Target, the bacterial translation repressor RelE: MKTAWTLEARIDRSEIYTRIEDDDPVAALNMDELFEKRAADLIKHSMLGRAGRVSGTRELVVHPNYILIYDIAGDTIRILRVLHAAQHWPSKKH

Starting antibody Fv: VH: EVQLVESGGGLVQPGGSLRLSCAASGYTSTFYQLHWVRQAPGKGLEWIGGILPRFGVTIFSPKFKGRFTISADTSKNTAYLQMNSLRAEDTAVYYCARKELGSKRDYWGQGTLVTVSS VL: DIQMTQSPSSLSASVGDRVTITCRASSSVSSRYLHWYQQKPGKAPKLLIYSASSLQSGVPSRFSGSRSGTDFTLTISSLQPEDFATYYCQQSYSPRTFGQGTKVEIK

Predicted starting complex, target first:
Amino acid sequence: MKTAWTLEARIDRSEIYTRIEDDDPVAALNMDELFEKRAADLIKHSMLGRAGRVSGTRELVVHPNYILIYDIAGDTIRILRVLHAAQHWPSKKH
Amino acid sequence: EVQLVESGGGLVQPGGSLRLSCAASGYTSTFYQLHWVRQAPGKGLEWIGGILPRFGVTIFSPKFKGRFTISADTSKNTAYLQMNSLRAEDTAVYYCARKELGSKRDYWGQGTLVTVSS
Amino acid sequence: DIQMTQSPSSLSASVGDRVTITCRASSSVSSRYLHWYQQKPGKAPKLLIYSASSLQSGVPSRFSGSRSGTDFTLTISSLQPEDFATYYCQQSYSPRTFGQGTKVEIK
Repeated sequence: MKTAWTLEARIDRSEIYTRIEDDDPVAALNMDELFEKRAADLIKHSMLGRAGRVSGTRELVVHPNYILIYDIAGDTIRILRVLHAAQHWPSKKH
Repeated sequence: EVQLVESGGGLVQPGGSLRLSCAASGYTSTFYQLHWVRQAPGKGLEWIGGILPRFGVTIFSPKFKGRFTISADTSKNTAYLQMNSLRAEDTAVYYCARKELGSKRDYWGQGTLVTVSS
Repeated sequence: DIQMTQSPSSLSASVGDRVTITCRASSSVSSRYLHWYQQKPGKAPKLLIYSASSLQSGVPSRFSGSRSGTDFTLTISSLQPEDFATYYCQQSYSPRTFGQGTKVEIK
């Protein structure tokens, strides 16, 4: 098993990092390292997350404020998104 | 202290391609932003795009979308600007600029001249 | 995209003069994302002021930055001969844009 981060998930990481870094650079680094560590935990425990709100996805709570959205494609755990816990995903048109 | 050296500039024909390099020496971290900025002779500064290597994320000015790409090889402390379909208006000095995240310091290279002419 | 419009495009002033350069954003930009650069002929740009009003290390206190609405201002309180340069504002919110520059000439 290996992990891969989609472009969308990497963008999510960069936006979260940049936002926290404005206030606390050390906290920004620690949070991103936590995302990496928690994604790496899925290599040994791919079913650690719960069944996701979108069919075929899983959700791992990595911090009270953040979740990883992932799926499993062959031997690859794909990190699809890094979302704030209150964030709507996928977005609805209204 | 970080030092930046651009290389790979030179004379190229319209429609040609060129790859610029920005080599960094000193402290090496994946927590930085690297930007490409150009300046045509006698003109102002123009931001081309940037990369955040830790995340593999690039952003571009809409003007350069599709013709230019930015990449980084963190093992070599080097960023690249690949320029395709070059035009006369792309003639400029090309700078790389590096901003260390968590710091207010930024670093600029000396620039490398690209001349697009028949 | 946020466009930055600088005025004036150039100016001439005497040593000791107070010089003011204005940079207007086409839409609201947080002061956090507004920066000022100085560029001397044949040299790379140098960061002067970040986050609209914070002086970069090593920058003389005669330089200052301020904001009023969508207008950002760089002020040199007493122009010195070494201040001959072109000045650029830059917003870093997304995507980054520079103003067109203001050339300061010493009489």

The site was a helical surface of RelE comprising R10, I11, R13, S14, Y17, T18, R19, E21, D22, D23, P25, L29 and D32. Antibody residues are marked VH or VL and numbered sequentially along each chain; unmarked residues are RelE's. All structures were predicted, and the binding outcomes were computed from them rather than measured.

## Round 1

In VH, L to F at position 52, R to K at 54 and S to R at 103 were together predicted to be neutral. VH F52 settled against S14, but VH K54 lost the arginine's salt bridge to D32, and VH R103 only grazed E21 and P25. The parent sequence was kept.

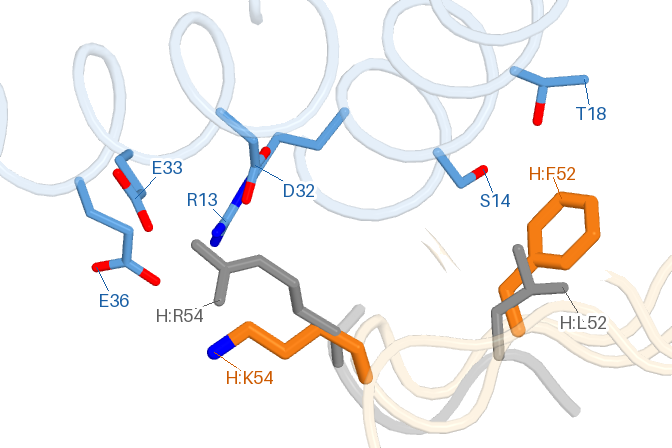
VH R54K and L52F near R13, S14 and D32, with old side chains gray, new ones orange and RelE residues blue. Dashes in these pictures mark polar contacts in a single prediction; the text goes by what most predictions agree on, which may be fewer bonds.

## Round 2

The VH replacements F to Y at position 31 and L to I at 101 were predicted to be deleterious. Both original residues had packed against Y17, and VH F31 also against L29. An added hydroxyl or altered branching may have disturbed this packing, but the variant could not be placed reliably.

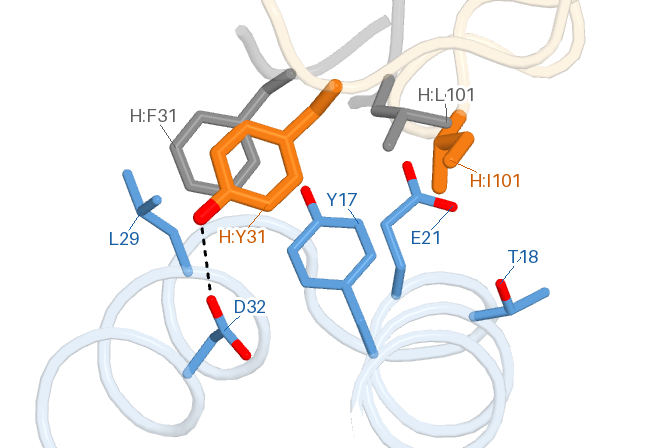
VH F31Y and L101I with Y17, E21 and L29.

## Round 3

Combining R to K at position 54, F to I at 55 and G to V at 102 in VH was predicted to be severely damaging. No dependable complex emerged. VH F55 had lain against R13, S14, Y17 and D32, a spread that isoleucine might not cover.

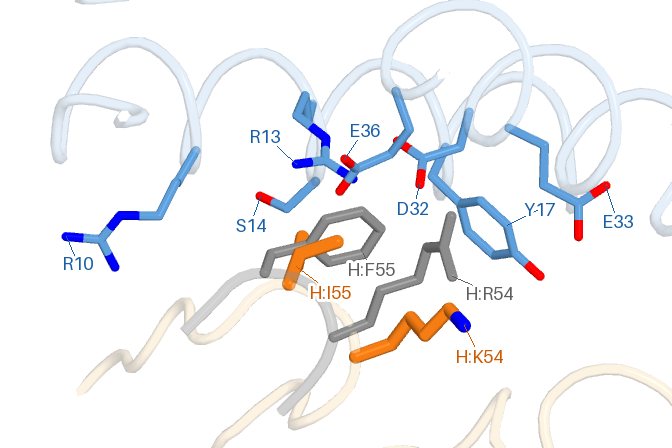
VH F55I and R54K overlaid on the parent pose, near R13, Y17 and D32.

## Round 4

F to I at position 55 and G to L at 102 in VH, with Y to F at VL position 33, were predicted to be strongly deleterious. The binding mode was again uncertain. VH G102 and VL Y33 had made only marginal contact, so suspicion fell on the replacement shared with round 3, VH I55.

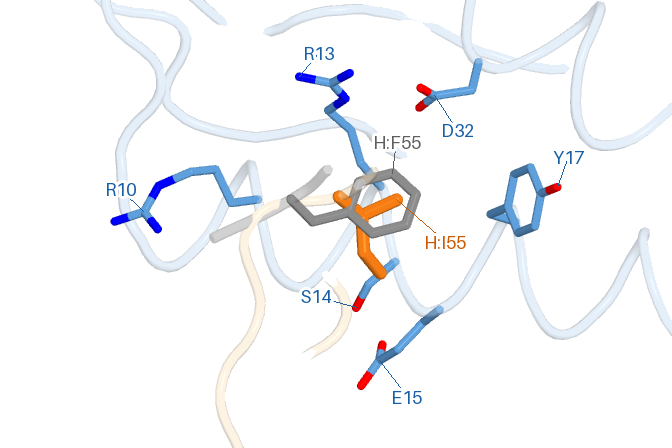
VH F55I overlaid on the parent pose, beside R13, S14 and Y17.

## Round 5

In VH, S to R at position 103 and R to L at 105 were predicted to be highly beneficial, and became part of the parent sequence. Where serine had brushed E21, VH R103 formed a salt bridge with D22. VL Y33 now also packed against D22, and VH L101 moved from Y17 to P25. VH position 105 made no lasting contact, but since the same arginine had formed no bridge in round 1, VH L105 may have helped indirectly.

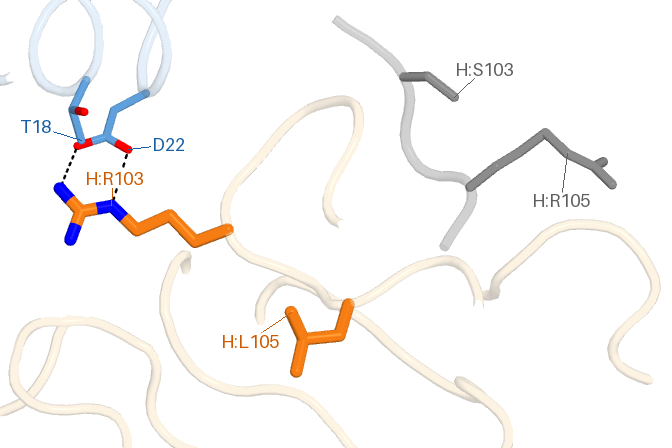
VH S103R and R105L near T18 and D22, with the old binder overlaid on the new pose.

## Round 6

L to N at position 52 and F to L at 55, both in VH, were predicted to be damaging. VH L55 kept the backbone hydrogen bond to R10 and the packing on R13 but lost S14, Y17 and D32, suggesting that the ring's breadth mattered. VH N52 made no steady contact, and VH F31 left L29.

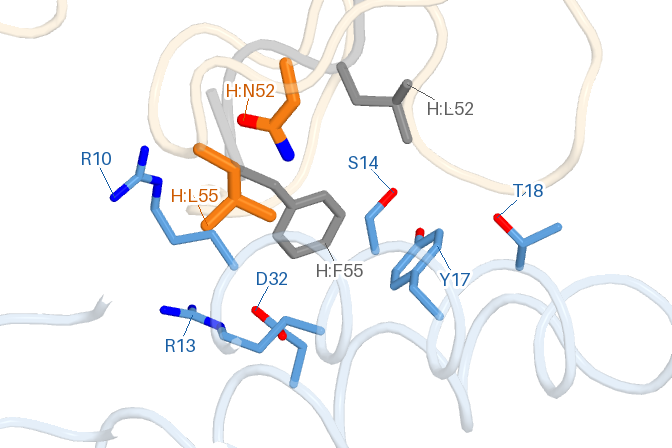
VH F55L and L52N with R10, R13, S14 and Y17.

## Round 7

R to D at position 54 and R to S at 103 in VH, plus S to D at VL position 30, were predicted to be very deleterious. No credible pose resulted. The arginines bridging to D32 and D22 were gone, and added negative charge probably suited this partly acidic surface poorly.

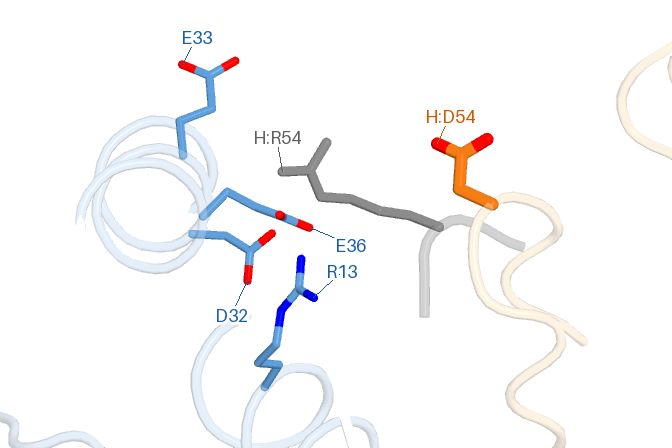
VH R54D overlaid on the parent pose, near R13, D32 and E36.

## Round 8

With T to D at position 30 and V to S at 57 in VH, and Y to F at VL position 33, the change was predicted to be severely damaging. The antibody adopted a different pose. VH S57 gave up valine's packing on R10 and I11, while VH D30 now met I11. VL F33, lacking the hydroxyl to hydrogen-bond with D22, lay against P25, V26 and L29 instead.

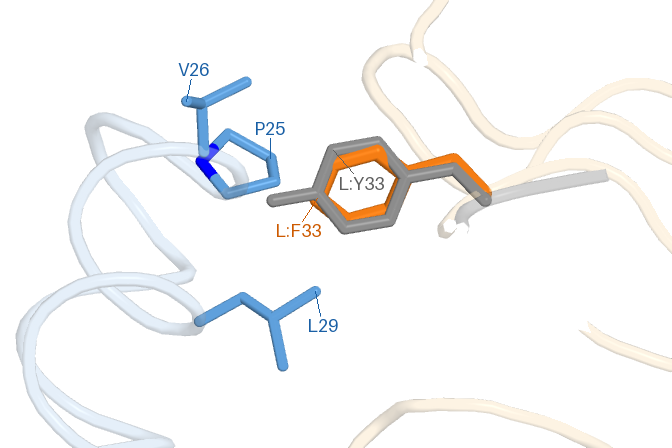
VL Y33F with P25, V26 and L29, the old binder overlaid on the new pose.

## Round 9

The VH set of R to E at position 54, V to I at 57 and R to E at 103 was predicted to be strongly deleterious. Its placement was unresolved. Glutamates where arginines had paired with D32 and D22 would likely repel those residues, obscuring any effect of the conservative VH I57.

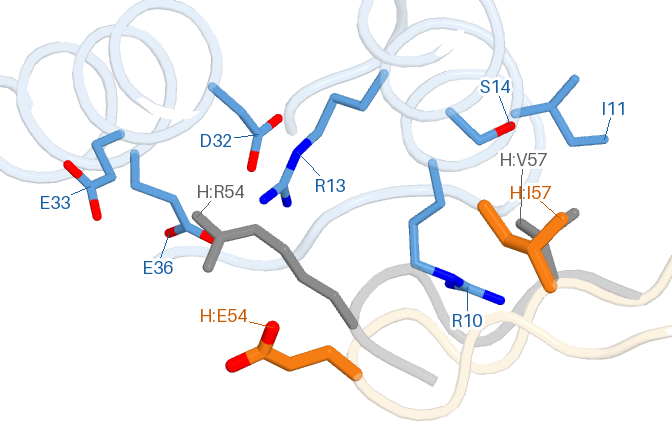
VH V57I and R54E overlaid on the parent pose, near R10, I11 and D32.

## Round 10

F to Y at VH position 55 and Y to E at VL position 33 were predicted to be highly damaging. Without a trustworthy pose, the cause stayed open. VL E33 put an acid where tyrosine had hydrogen-bonded to D22, and VH Y55 added a hydroxyl to a well-packed ring.

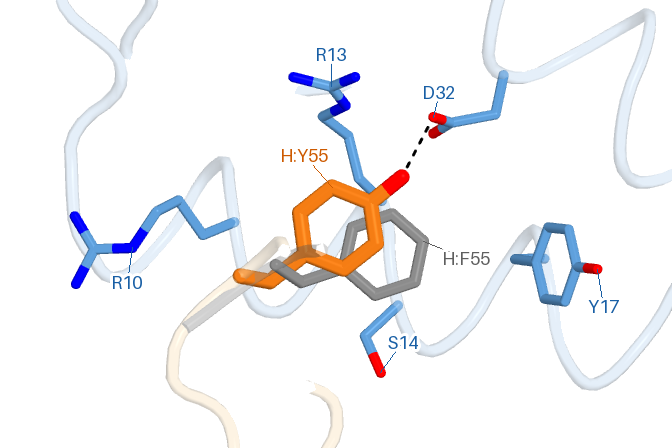
VH F55Y with R13, S14, Y17 and D32.

## Round 11

Together, K to Q at position 99 and E to I at 100 in VH and R to H at VL position 32 were predicted to be very deleterious. The complex could not be modelled with confidence. VH K99 had formed a salt bridge with E21, and VL R32 with D23; glutamine and a mostly uncharged histidine were unlikely to sustain either.

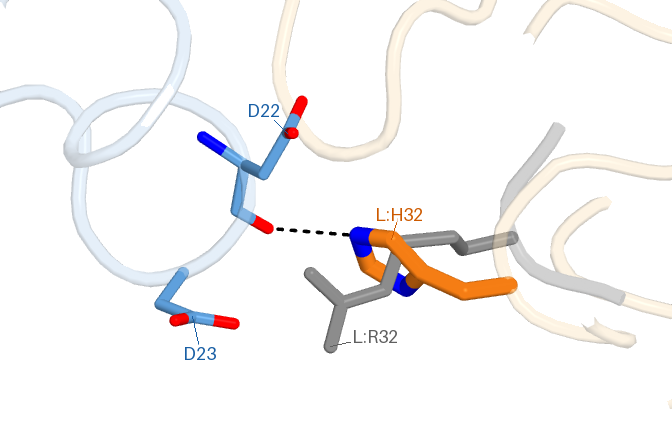
VL R32H with D22 and D23.

## Round 12

In VH, Q to E at position 33, L to F at 52 and R to K at 54 were predicted to be advantageous and were carried forward. VH F52 packed against Y17, taking over from VH F55, whereas leucine had only skimmed S14 and T18. VH K54 lost the D32 bridge and stayed near the like-charged R13, and VH E33 hardly reached T18. Two of these replacements had appeared in the neutral round 1, so VH E33 or the altered background may have mattered.

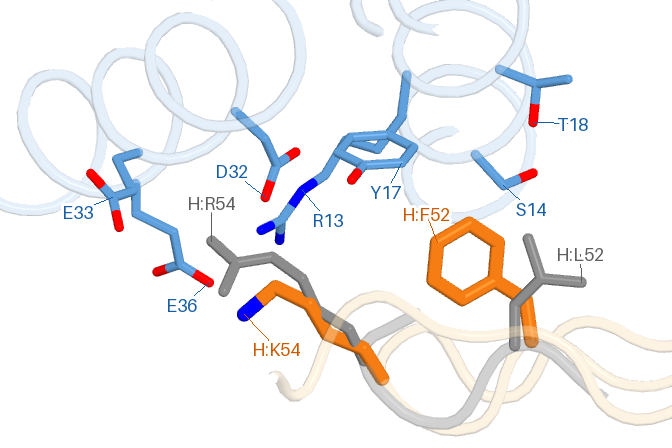
VH R54K and L52F with R13, Y17 and D32.

## Round 13

F to V at position 52 and V to Q at 57 in VH, alongside Y to Q at VL position 33, were predicted to be severely deleterious. VH V52 lost Y17, VH Q57 traded R10 and I11 for S14, and VL Q33 kept the hydrogen bond to D22 without the packing. VH E33 also came near the like-charged E21. A salt bridge from VH K54 to D32 and renewed VH F55 contact with Y17 apparently did not compensate.

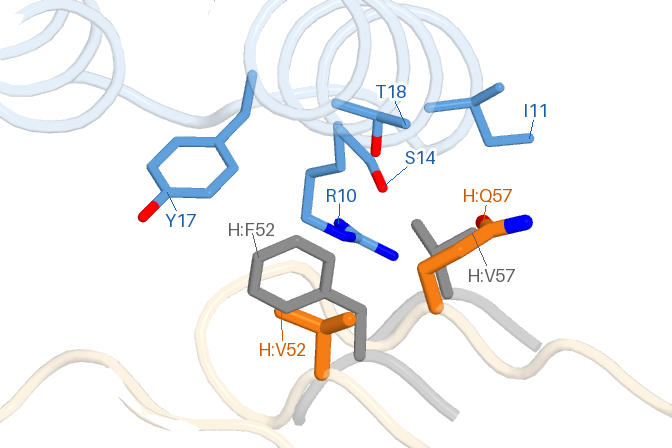
VH V57Q and F52V with R10, I11, S14 and Y17.

## Round 14

The VH replacements F to G at position 31, F to W at 55 and R to M at 103 were predicted to be strongly damaging. No reliable pose was found. Glycine removed the ring that had covered Y17, L29 and D32, methionine could not form the salt bridge with D22, and tryptophan may have been too bulky.

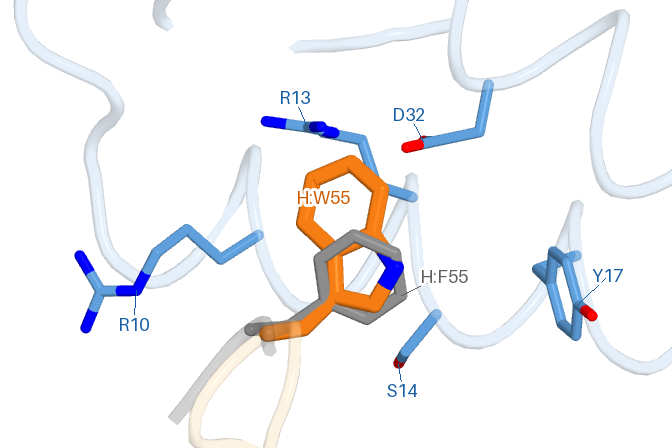
VH F55W overlaid on the parent pose, beside R13, S14 and D32.

## Round 15

L to I at position 34, G to L at 102 and K to R at 104, all in VH, were predicted to be beneficial and were retained. VH L102 packed against D22, where glycine had made no steady contact, while VL R32 lost its own packing there. VH I34 and VH R104 stayed clear of RelE, so the leucine was the most visible explanation, though it was not tested alone.

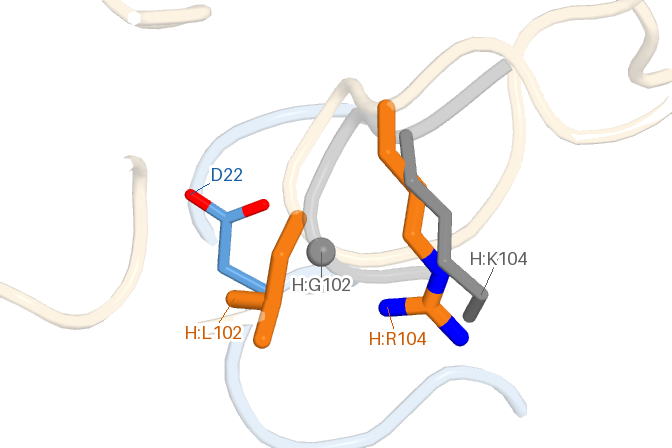
VH G102L and K104R near D22.

## What the predictions favored

Round 15 gave the best design, with a confidently modelled interface and predicted binding far better than at the start: VH: EVQLVESGGGLVQPGGSLRLSCAASGYTSTFYEIHWVRQAPGKGLEWIGGIFPKFGVTIFSPKFKGRFTISADTSKNTAYLQMNSLRAEDTAVYYCARKELLRRLDYWGQGTLVTVSS VL: DIQMTQSPSSLSASVGDRVTITCRASSSVSSRYLHWYQQKPGKAPKLLIYSASSLQSGVPSRFSGSRSGTDFTLTISSLQPEDFATYYCQQSYSPRTFGQGTKVEIK

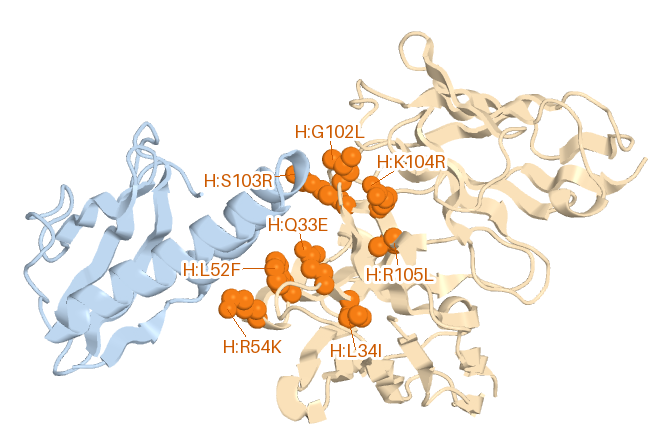
The final complex, with RelE pale blue, the antibody pale orange and side chains differing from the start as orange spheres.

The predictions favored nonpolar packing along one part of the site: VH F31 on Y17, L29 and D32, VH F52 on S14 and Y17, VH F55 on R13, S14 and D32, and VH V57 on R10 and I11. At the acidic stretch they favored positive side chains, pairing VH K99 with E21, VH R103 with D22 and VL R32 with D23. VH L101, VH L102 and the hydrogen-bonding VL Y33 packed around these bridges. The bridge from VH position 54 to D32 appeared dispensable.

Although replacements were always tested in groups, the predictions argued against exchanging VH F55, shrinking the other interface rings, making VH position 57 polar, and removing positive charge or adding acids opposite E21, D22 and D23.